# Fitting a nanobody to a clostridial excisionase

A tyrosine at the end of a helix, close to the target's C-terminus, was touched by four side chains of the starting nanobody. The target was an excisionase from Clostridia, possibly just one domain of it. Every structure and binding outcome here came from prediction, and nothing was measured.

Target sequence: MSYETVPGKETDPSRDQKYESPLMTFEEFLAYLKIGRTKGRELTRNPNYRFVVRIGRKVMVHKELLDDYLKKAAKYGLDI

Starting nanobody: QVQLQESGGGLVQAGGSLRLSCAASGRTLSKYAIGWFRQAPGKEREFVTAIGRNGRPANYADSVKGRFTISRDNAKNTAYLQMNSLKPEDTAVYYCAGISPDPDYPDEVKFYWGQGTQVTVSS

Modelled complex:
């Protein structure tokens, strides 16, 4: 299927940044924390972590809530 | 639930030293990070230092760096705060706290507070 490119609509970097999501995909989350899939699945399968957001079957991670958790872990020396 | 009891507080002259202890019962201390906090009269409780489960200090408040040292001895179920070069502004009630993820919301932190021990530094 051919994809029609319209200047300024699909390649506009400023528009893409205007719609930046507060959520990360699972793969972005792994890259962000620099962890393997096993640890990432362990973290995102826990239903009580509020930084985990499910949209349909997709598992997403709320970046700001994750960052808040990471800051607390660093301050107090908590293991994740 | 872990229960904490601080000891080692007292009256000391400026420039002196004290060693505070934080003894745990009910649960093993090895399951918790440990923090020391202090509260002077009329002021909010402030963070002093913390140490992780593995015995590595995590942070020191700027006001105590180089003078205070946190440590832990999991075999004795006890954590310590060595306080050197004490100043009158170190006068406060010192609290230890067990620190862990909240069992219901593990992206939150739960504190298990001791009862506190008074440290008074005279000039």
């Amino acid at each position: 299927m051919s994809y029609e490119t319209v200047p300024g609509k699909e390649t506009d970097p400023s528009r893409d940044q205007k719609y930046e999501s507060p959520l990360m995909t699972f793969e972005e989350f792994l890259a962000y924390l620099k962890i393997g899939r096993t640890k990432g699945r362990e973290l995102t399968r826990n239903p009580n972590y509020r930084f985990v957001v499910r949209i349909g079957r997709k598992v997403m991670v709320h970046k700001e809530l994750l960052d808040d958790y990471l800051k607390k872990a660093a301050k107090y020396g908590l293991d994740i | 639930q872990v229960q904490l009891q601080e000891s080692g507080g007292g009256l000391v002259q400026a420039g002196g030293s004290l060693r505070l202890s934080c003894a745990a019962s009910g649960r093993t201390l090895s399951k918790y990070a440990i923090g020391w906090f202090r509260q002077a009269p009329g002021k909010e409780r402030e963070f002093v230092t913390a140490i992780g489960r593995n015995g590595r200090p995590a942070n020191y408040a700027d006001s105590v760096k180089g003078r205070f040292t946190i440590s832990r001895d999991n075999a004795k179920n006890t954590a310590y705060l060595q306080m050197n070069s004490l100043k009158p502004e170190d006068t406060a009630v010192y609290y230890c706290a067990g620190i862990s993820p909240d069992p219901d919301y593990p992206d939150e932190v739960k504190f298990y507070w001791g009862q506190g021990t008074q440290v008074t530094v005279s000039s």

Numbering runs sequentially along each chain, without an antibody scheme. That tyrosine, the target's Y76, met the binder's F47, A50, I99, V109 and F111. Nearby, CDR3 residues 105–108 lay against a target loop spanning N48 to F51. In each round, a script made two substitutions in the best design so far, called the baseline.

## Round 1: A33→L/N59→I

The binder's A33, in CDR1, grazed the target's Y76, G77 and L78, while N59, in CDR2, hydrogen-bonded to the backbone of A74 and K75. The pair was expected to reduce affinity sharply and was dropped. No reliable pose emerged. Leucine may have crowded the site, and isoleucine cannot make those hydrogen bonds, but neither was tested alone.

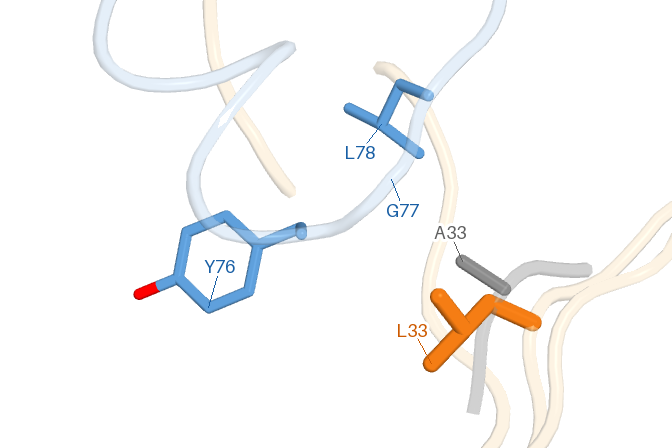
A33→L beside Y76, G77 and L78, with the old side chain gray, the new one orange and target residues blue. Dashes in these pictures mark polar contacts in a single prediction; the discussion ignores those that don't recur across predictions.

## Round 2: N59→W/D104→S

The binder's N59 still bonded to the target's A74 and K75 backbone, and D104, in CDR3, only brushed N48. This variant outperformed the start in silico and became the baseline.

W59 rested against K75, S104 remained peripheral, and the binder's D107 lost a salt bridge to the target's R50. A broad ring can cover a lysine's hydrocarbon stem, which may have helped. The asparagine's hydrogen bonds were evidently dispensable.

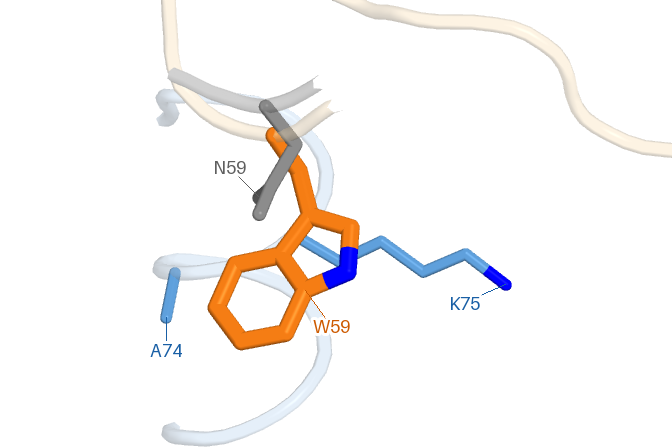
N59→W next to the target's A74 and K75.

## Round 3: D107→I/F111→W

In CDR3, D107 nestled among the target's Y49, R50, F51 and Y69 and hydrogen-bonded to the R50 backbone; F111 touched Y76. The predicted effect was strongly negative, so the baseline stayed. The complex could not be modelled with confidence. Isoleucine removed a hydrogen-bond acceptor and tryptophan added bulk, and either could have been responsible.

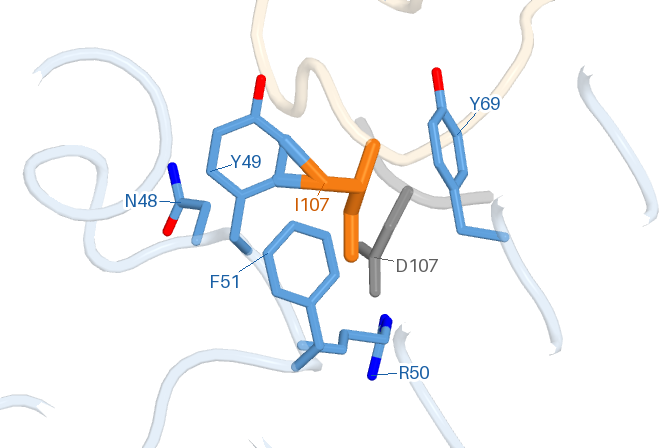
D107→I among the target's N48, Y49, R50, F51 and Y69.

## Round 4: A33→P/V109→P

The binder's A33 hardly reached the target's Y76–L78 stretch, whereas V109, in CDR3, lay against K72 and Y76. The two prolines were computed to be favorable, and both were carried forward.

P33 made real contact with G77 and L78, P109 kept only Y76, and D107 regained its bridge to R50. Proline offers a compact nonpolar surface and restricts the backbone, so it may have steadied either loop in a useful shape.

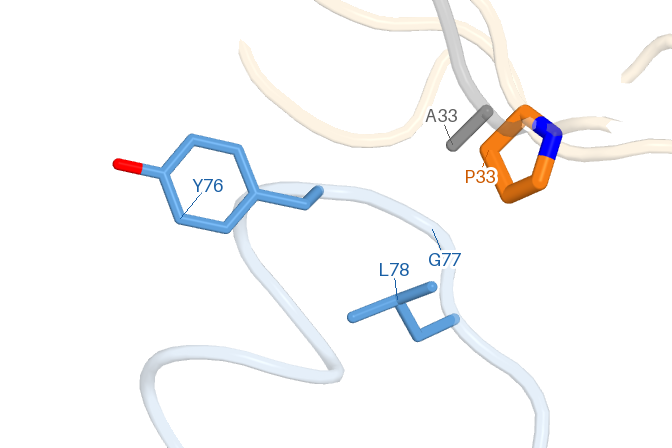
A33→P facing the target's Y76, G77 and L78.

## Round 5: S104→R/Y105→M

The binder's S104 skimmed the target's N48, and Y105 leaned on R50. Predicted affinity was essentially unchanged, and the baseline was kept. R104 stayed at the margin while M105 took over the R50 contact, suggesting that this contact did not require an aromatic ring.

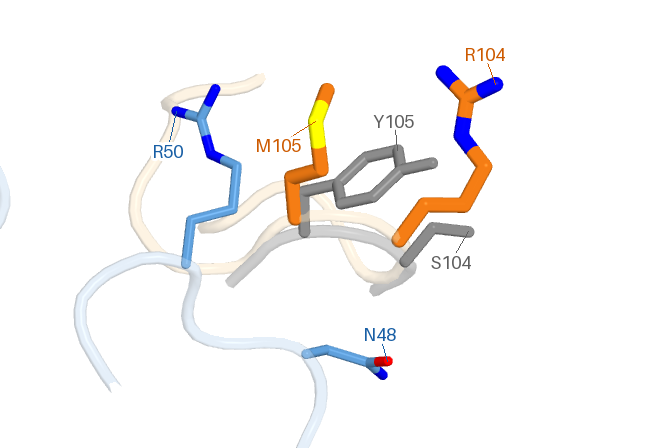
S104→R and Y105→M near the target's N48 and R50.

## Round 6: R53→S/D107→V

Both original residues formed salt bridges: R53, in CDR2, with the target's D79, and D107 with R50, alongside its contacts with Y49, F51 and Y69. The variant underperformed badly in silico and was discarded.

S53 managed a hydrogen bond to D79, but V107 touched only Y69, and the binder's E108 also let go of R50. Losing charge pairs on both sides of the site probably contributed.

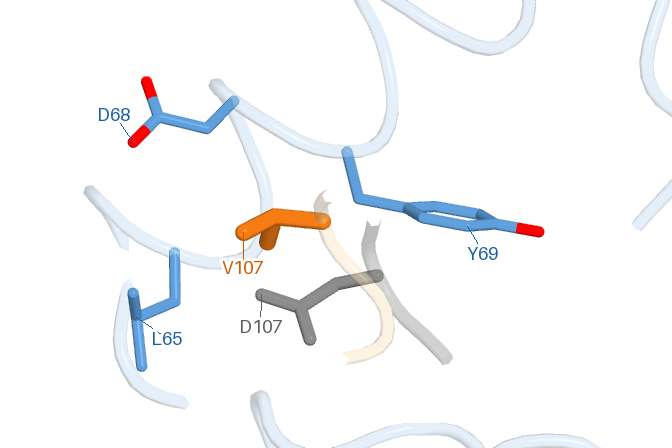
D107→V with the target's L65, D68 and Y69, the old binder overlaid on the new pose.

## Round 7: I99→F/P109→R

These two CDR3 residues both touched the target's Y76, and I99 also reached L78. A large loss of affinity was predicted, leaving the baseline in place. There was no trustworthy pose to inspect. Both replacements were larger, and arginine could also have brought positive charge near the target's K72.

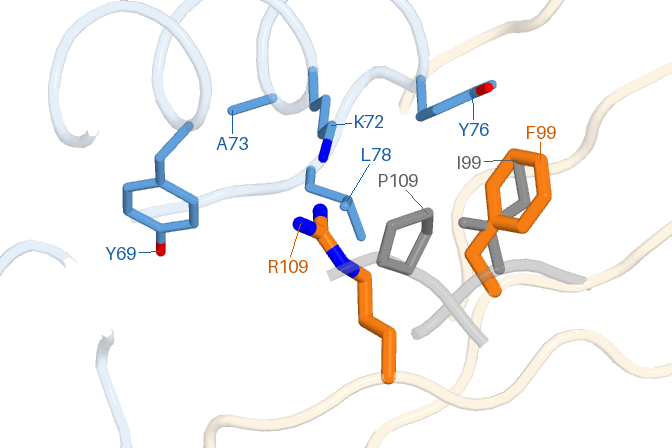
I99→F and P109→R overlaid on the earlier design's pose, with the target's Y69, K72, A73, Y76 and L78.

## Round 8: G52→T/Y105→V

G52, in CDR2, made only glancing contact with the target's G77, and Y105 sat against R50. The computed effect was neutral, so neither substitution was adopted. T52 reached G77, and V105 preserved the R50 contact. Like methionine, valine apparently supplied enough nonpolar surface for the arginine's stem.

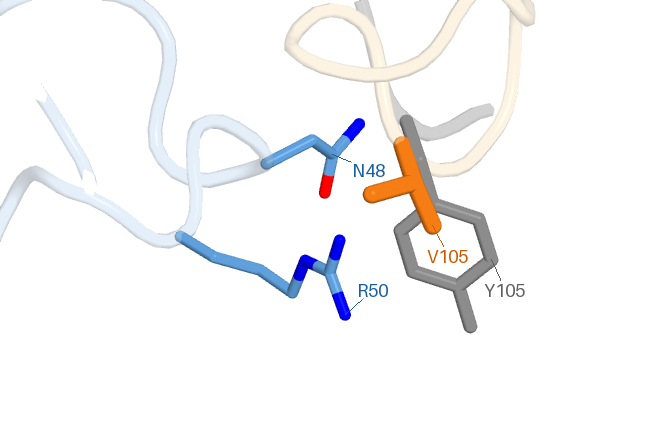
Y105→V beside the target's N48 and R50.

## Round 9: A58→T/Y105→N

The binder's A58, in CDR2, hovered at the edge of the target's A74–G77 segment, while Y105 contacted R50. This combination was computed to be highly unfavorable and was set aside.

T58 gained a hydrogen bond to the K75 backbone, but N105 found no steady partner. The binder's A50 also stopped packing against Y76, and E108 against R50. A small polar residue may suit position 105 poorly, though T58 could also have shifted the fit.

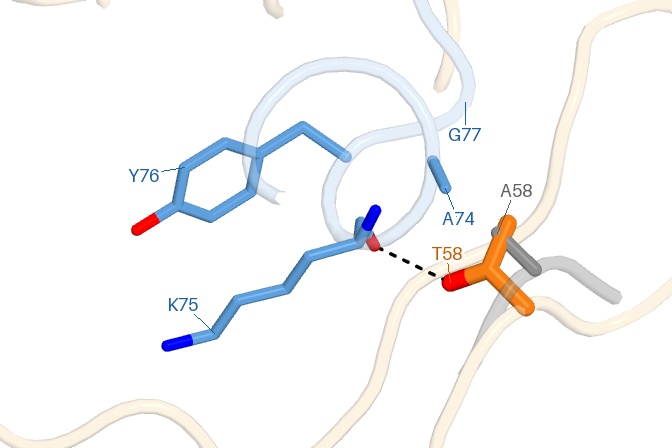
A58→T alongside the target's A74, K75, Y76 and G77.

## Round 10: G52→S/P106→K

The binder's G52 lay just within reach of the target's G77, and P106, in CDR3, fitted against N48 and Y49. The substitutions were expected to reduce affinity and were not kept.

S52 contacted G77, while K106 retained both neighbors and added a backbone-to-backbone hydrogen bond with N48. These contacts do not explain the decline; losing proline's rigidity is one possibility.

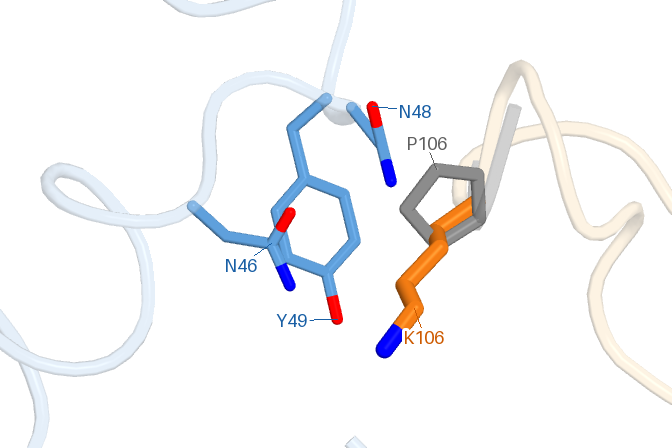
P106→K by the target's N46, N48 and Y49.

## Round 11: S104→D/F111→A

The binder's S104 scarcely met the target's N48, and F111 pressed against Y76. The variant fell far below the baseline in silico and was rejected. No dependable pose was found. Since the starting design had accommodated D104, the likelier cause was removing the phenyl ring beside Y76.

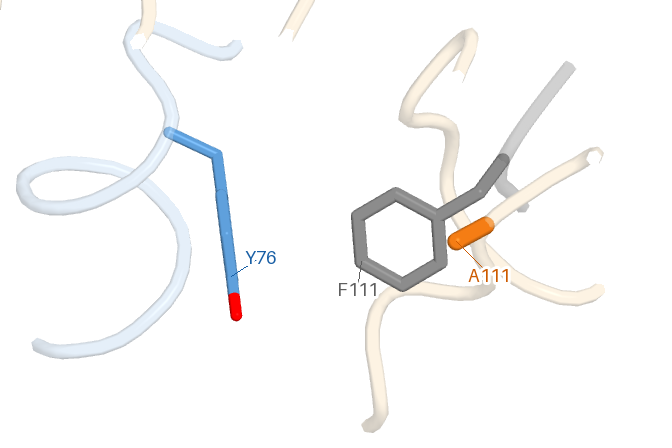
F111→A opposite the target's Y76.

## Round 12: G52→N/D107→N

The binder's G52 grazed the target's G77; D107 formed a salt bridge with R50 amid Y49, F51 and Y69. Here the predicted effect was heavily negative, and the baseline held.

N52 touched G77. N107 kept all four neighbors and hydrogen-bonded to the R50 backbone, but made no salt bridge. Asparagine nearly matches aspartate in shape, which points to the missing charge, although N52 cannot be excluded.

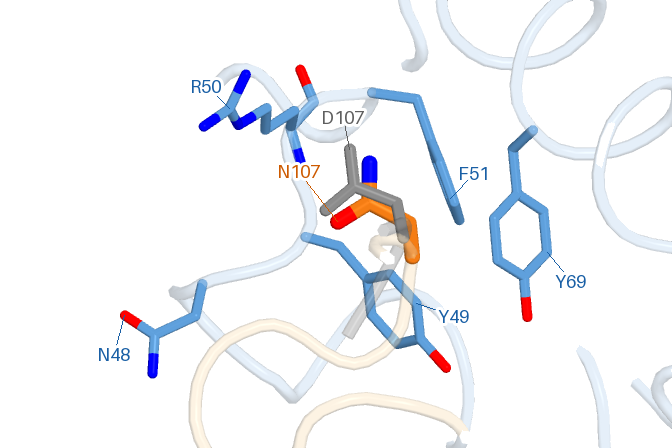
D107→N surrounded by the target's N48, Y49, R50, F51 and Y69.

## Round 13: I99→M/E108→R

The binder's I99 spanned the target's Y76 and L78, and E108 formed salt bridges with R50 and K72. Affinity was expected to drop steeply, so the pair went no further.

M99 kept only Y76, and R108 traded its bridges for a backbone hydrogen bond to K72. CDR3 shifted: Y105 left R50 for K72, P106 left N48 and Y49, and P109 reached L78. Placing arginine between two positive target residues plausibly displaced the loop.

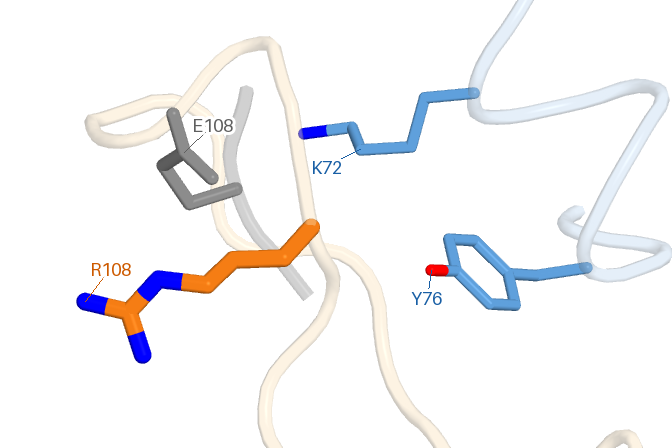
E108→R near the target's K72 and Y76, with the old binder superimposed on the new pose.

## Round 14: S100→G/Y105→D

S100, in CDR3, lightly touched the target's L78, while Y105 rested on R50. The design underperformed in silico, and the baseline remained.

G100 made no consistent contact. D105 formed a salt bridge with R50, but D107 lost its own bridge and its F51 contact, gaining a backbone hydrogen bond to K72. E108 no longer packed against R50. The new aspartate may simply have competed with a better-placed one.

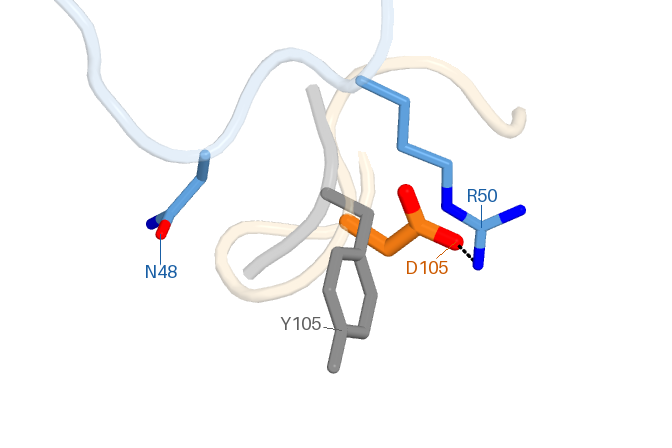
Y105→D close to the target's N48 and R50.

## Round 15: A50→L/P106→L

The binder's A50, in CDR2, sat against the target's Y76, and P106 against N48 and Y49. The two leucines were computed to be very unfavorable and were abandoned. The pose was too uncertain to interpret, though crowding at Y76 or a loosened CDR3 could account for the result.

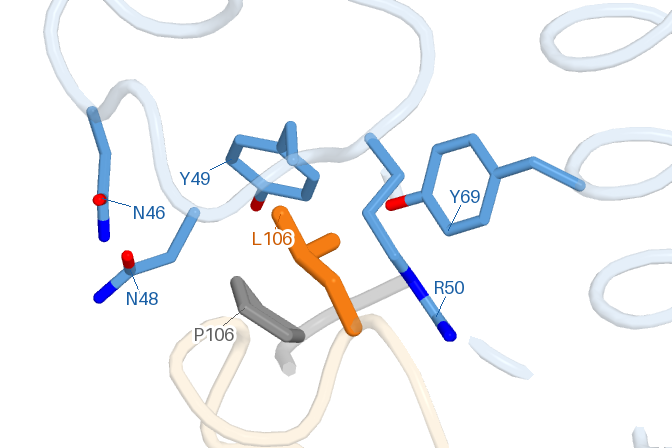
P106→L placed on the earlier design's pose, with the target's N46, N48, Y49, R50 and Y69.

## Round 16: D107→G/E108→Y

Both binder acids paired with the target's R50. D107 also touched Y49, F51 and Y69, and E108 bridged to K72. The predicted effect was a large loss, and the baseline stood.

G107 made only a backbone hydrogen bond to K72, Y108 barely reached that lysine, and I99 lost L78. Removing both acids probably left little to hold R50.

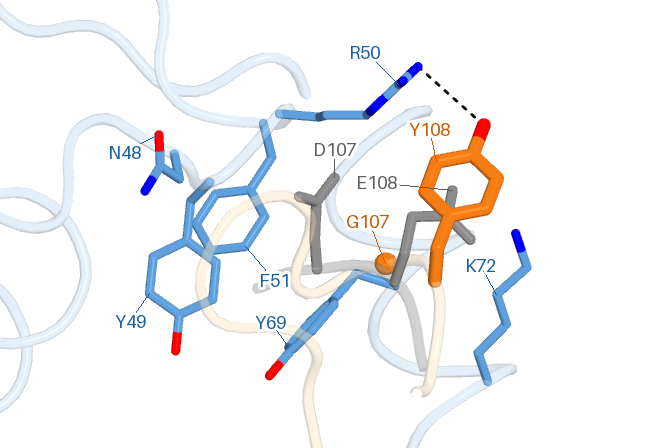
D107→G and E108→Y with the target's N48, Y49, R50, F51, Y69 and K72.

## Round 17: G52→R/E108→V

The binder's G52 just brushed the target's G77, and E108 held salt bridges to R50 and K72. The pair was expected to enhance affinity and became the new baseline.

R52 lay against G77, and V108 against R50. The binder's framework residue F37 now reached Y76, and P109 reached K72. With D107 still pairing with R50, a compact neighbor may have allowed a closer fit. Threonine, serine and asparagine at 52 had also contacted G77 in designs that made no gain, so that contact alone seems an insufficient explanation.

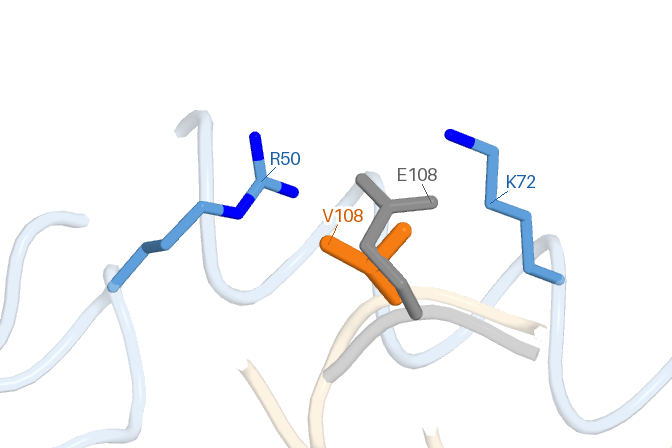
E108→V beside the target's R50 and K72.

## The resulting design

The round 17 design was the best overall, combining A33→P/G52→R/N59→W/D104→S/E108→V/V109→P. It far outperformed the start in silico, with a confidently predicted interface.

Final nanobody: QVQLQESGGGLVQAGGSLRLSCAASGRTLSKYPIGWFRQAPGKEREFVTAIRRNGRPAWYADSVKGRFTISRDNAKNTAYLQMNSLKPEDTAVYYCAGISPDPSYPDVPKFYWGQGTQVTVSS

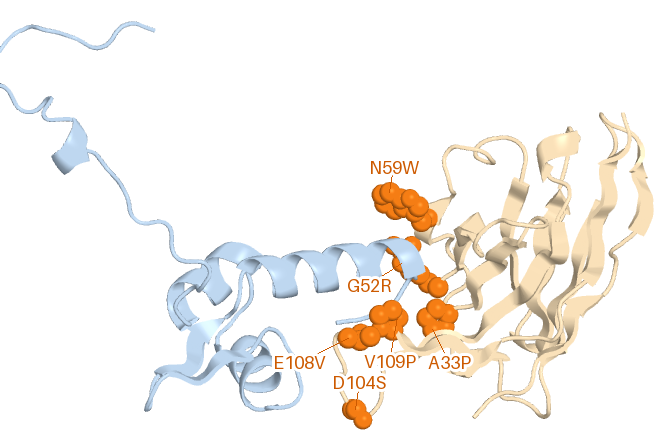
The whole final complex, with the target pale blue, the binder pale orange and side chains that differ from the start as orange spheres.

## What this target wants from a binder

The predictions favored a close nonpolar enclosure for the target's Y76, built from the binder's F37, F47, A50, I99, P109 and F111. Around it, P33 met G77 and L78, R52 met G77, W59 covered A74 and K75, and R53 paired with D79.

At the target's N48–F51 loop, they favored aspartate at binder position 107, paired with R50 and tucked against Y49, F51 and Y69. Every variant replacing it fared far worse. Its preferred neighbors were proline at 106 and side chains able to lie along R50: tyrosine, methionine or valine at 105, and valine at 108.

The computed results argued against resizing the binder's residues at 50, 99 and 111, putting small polar groups at 105, or placing arginine at 108 or 109 near the target's K72. An added hydrogen bond or salt bridge often failed to help when other contacts were lost. Because substitutions always came in pairs, each of these single-position preferences remains an inference.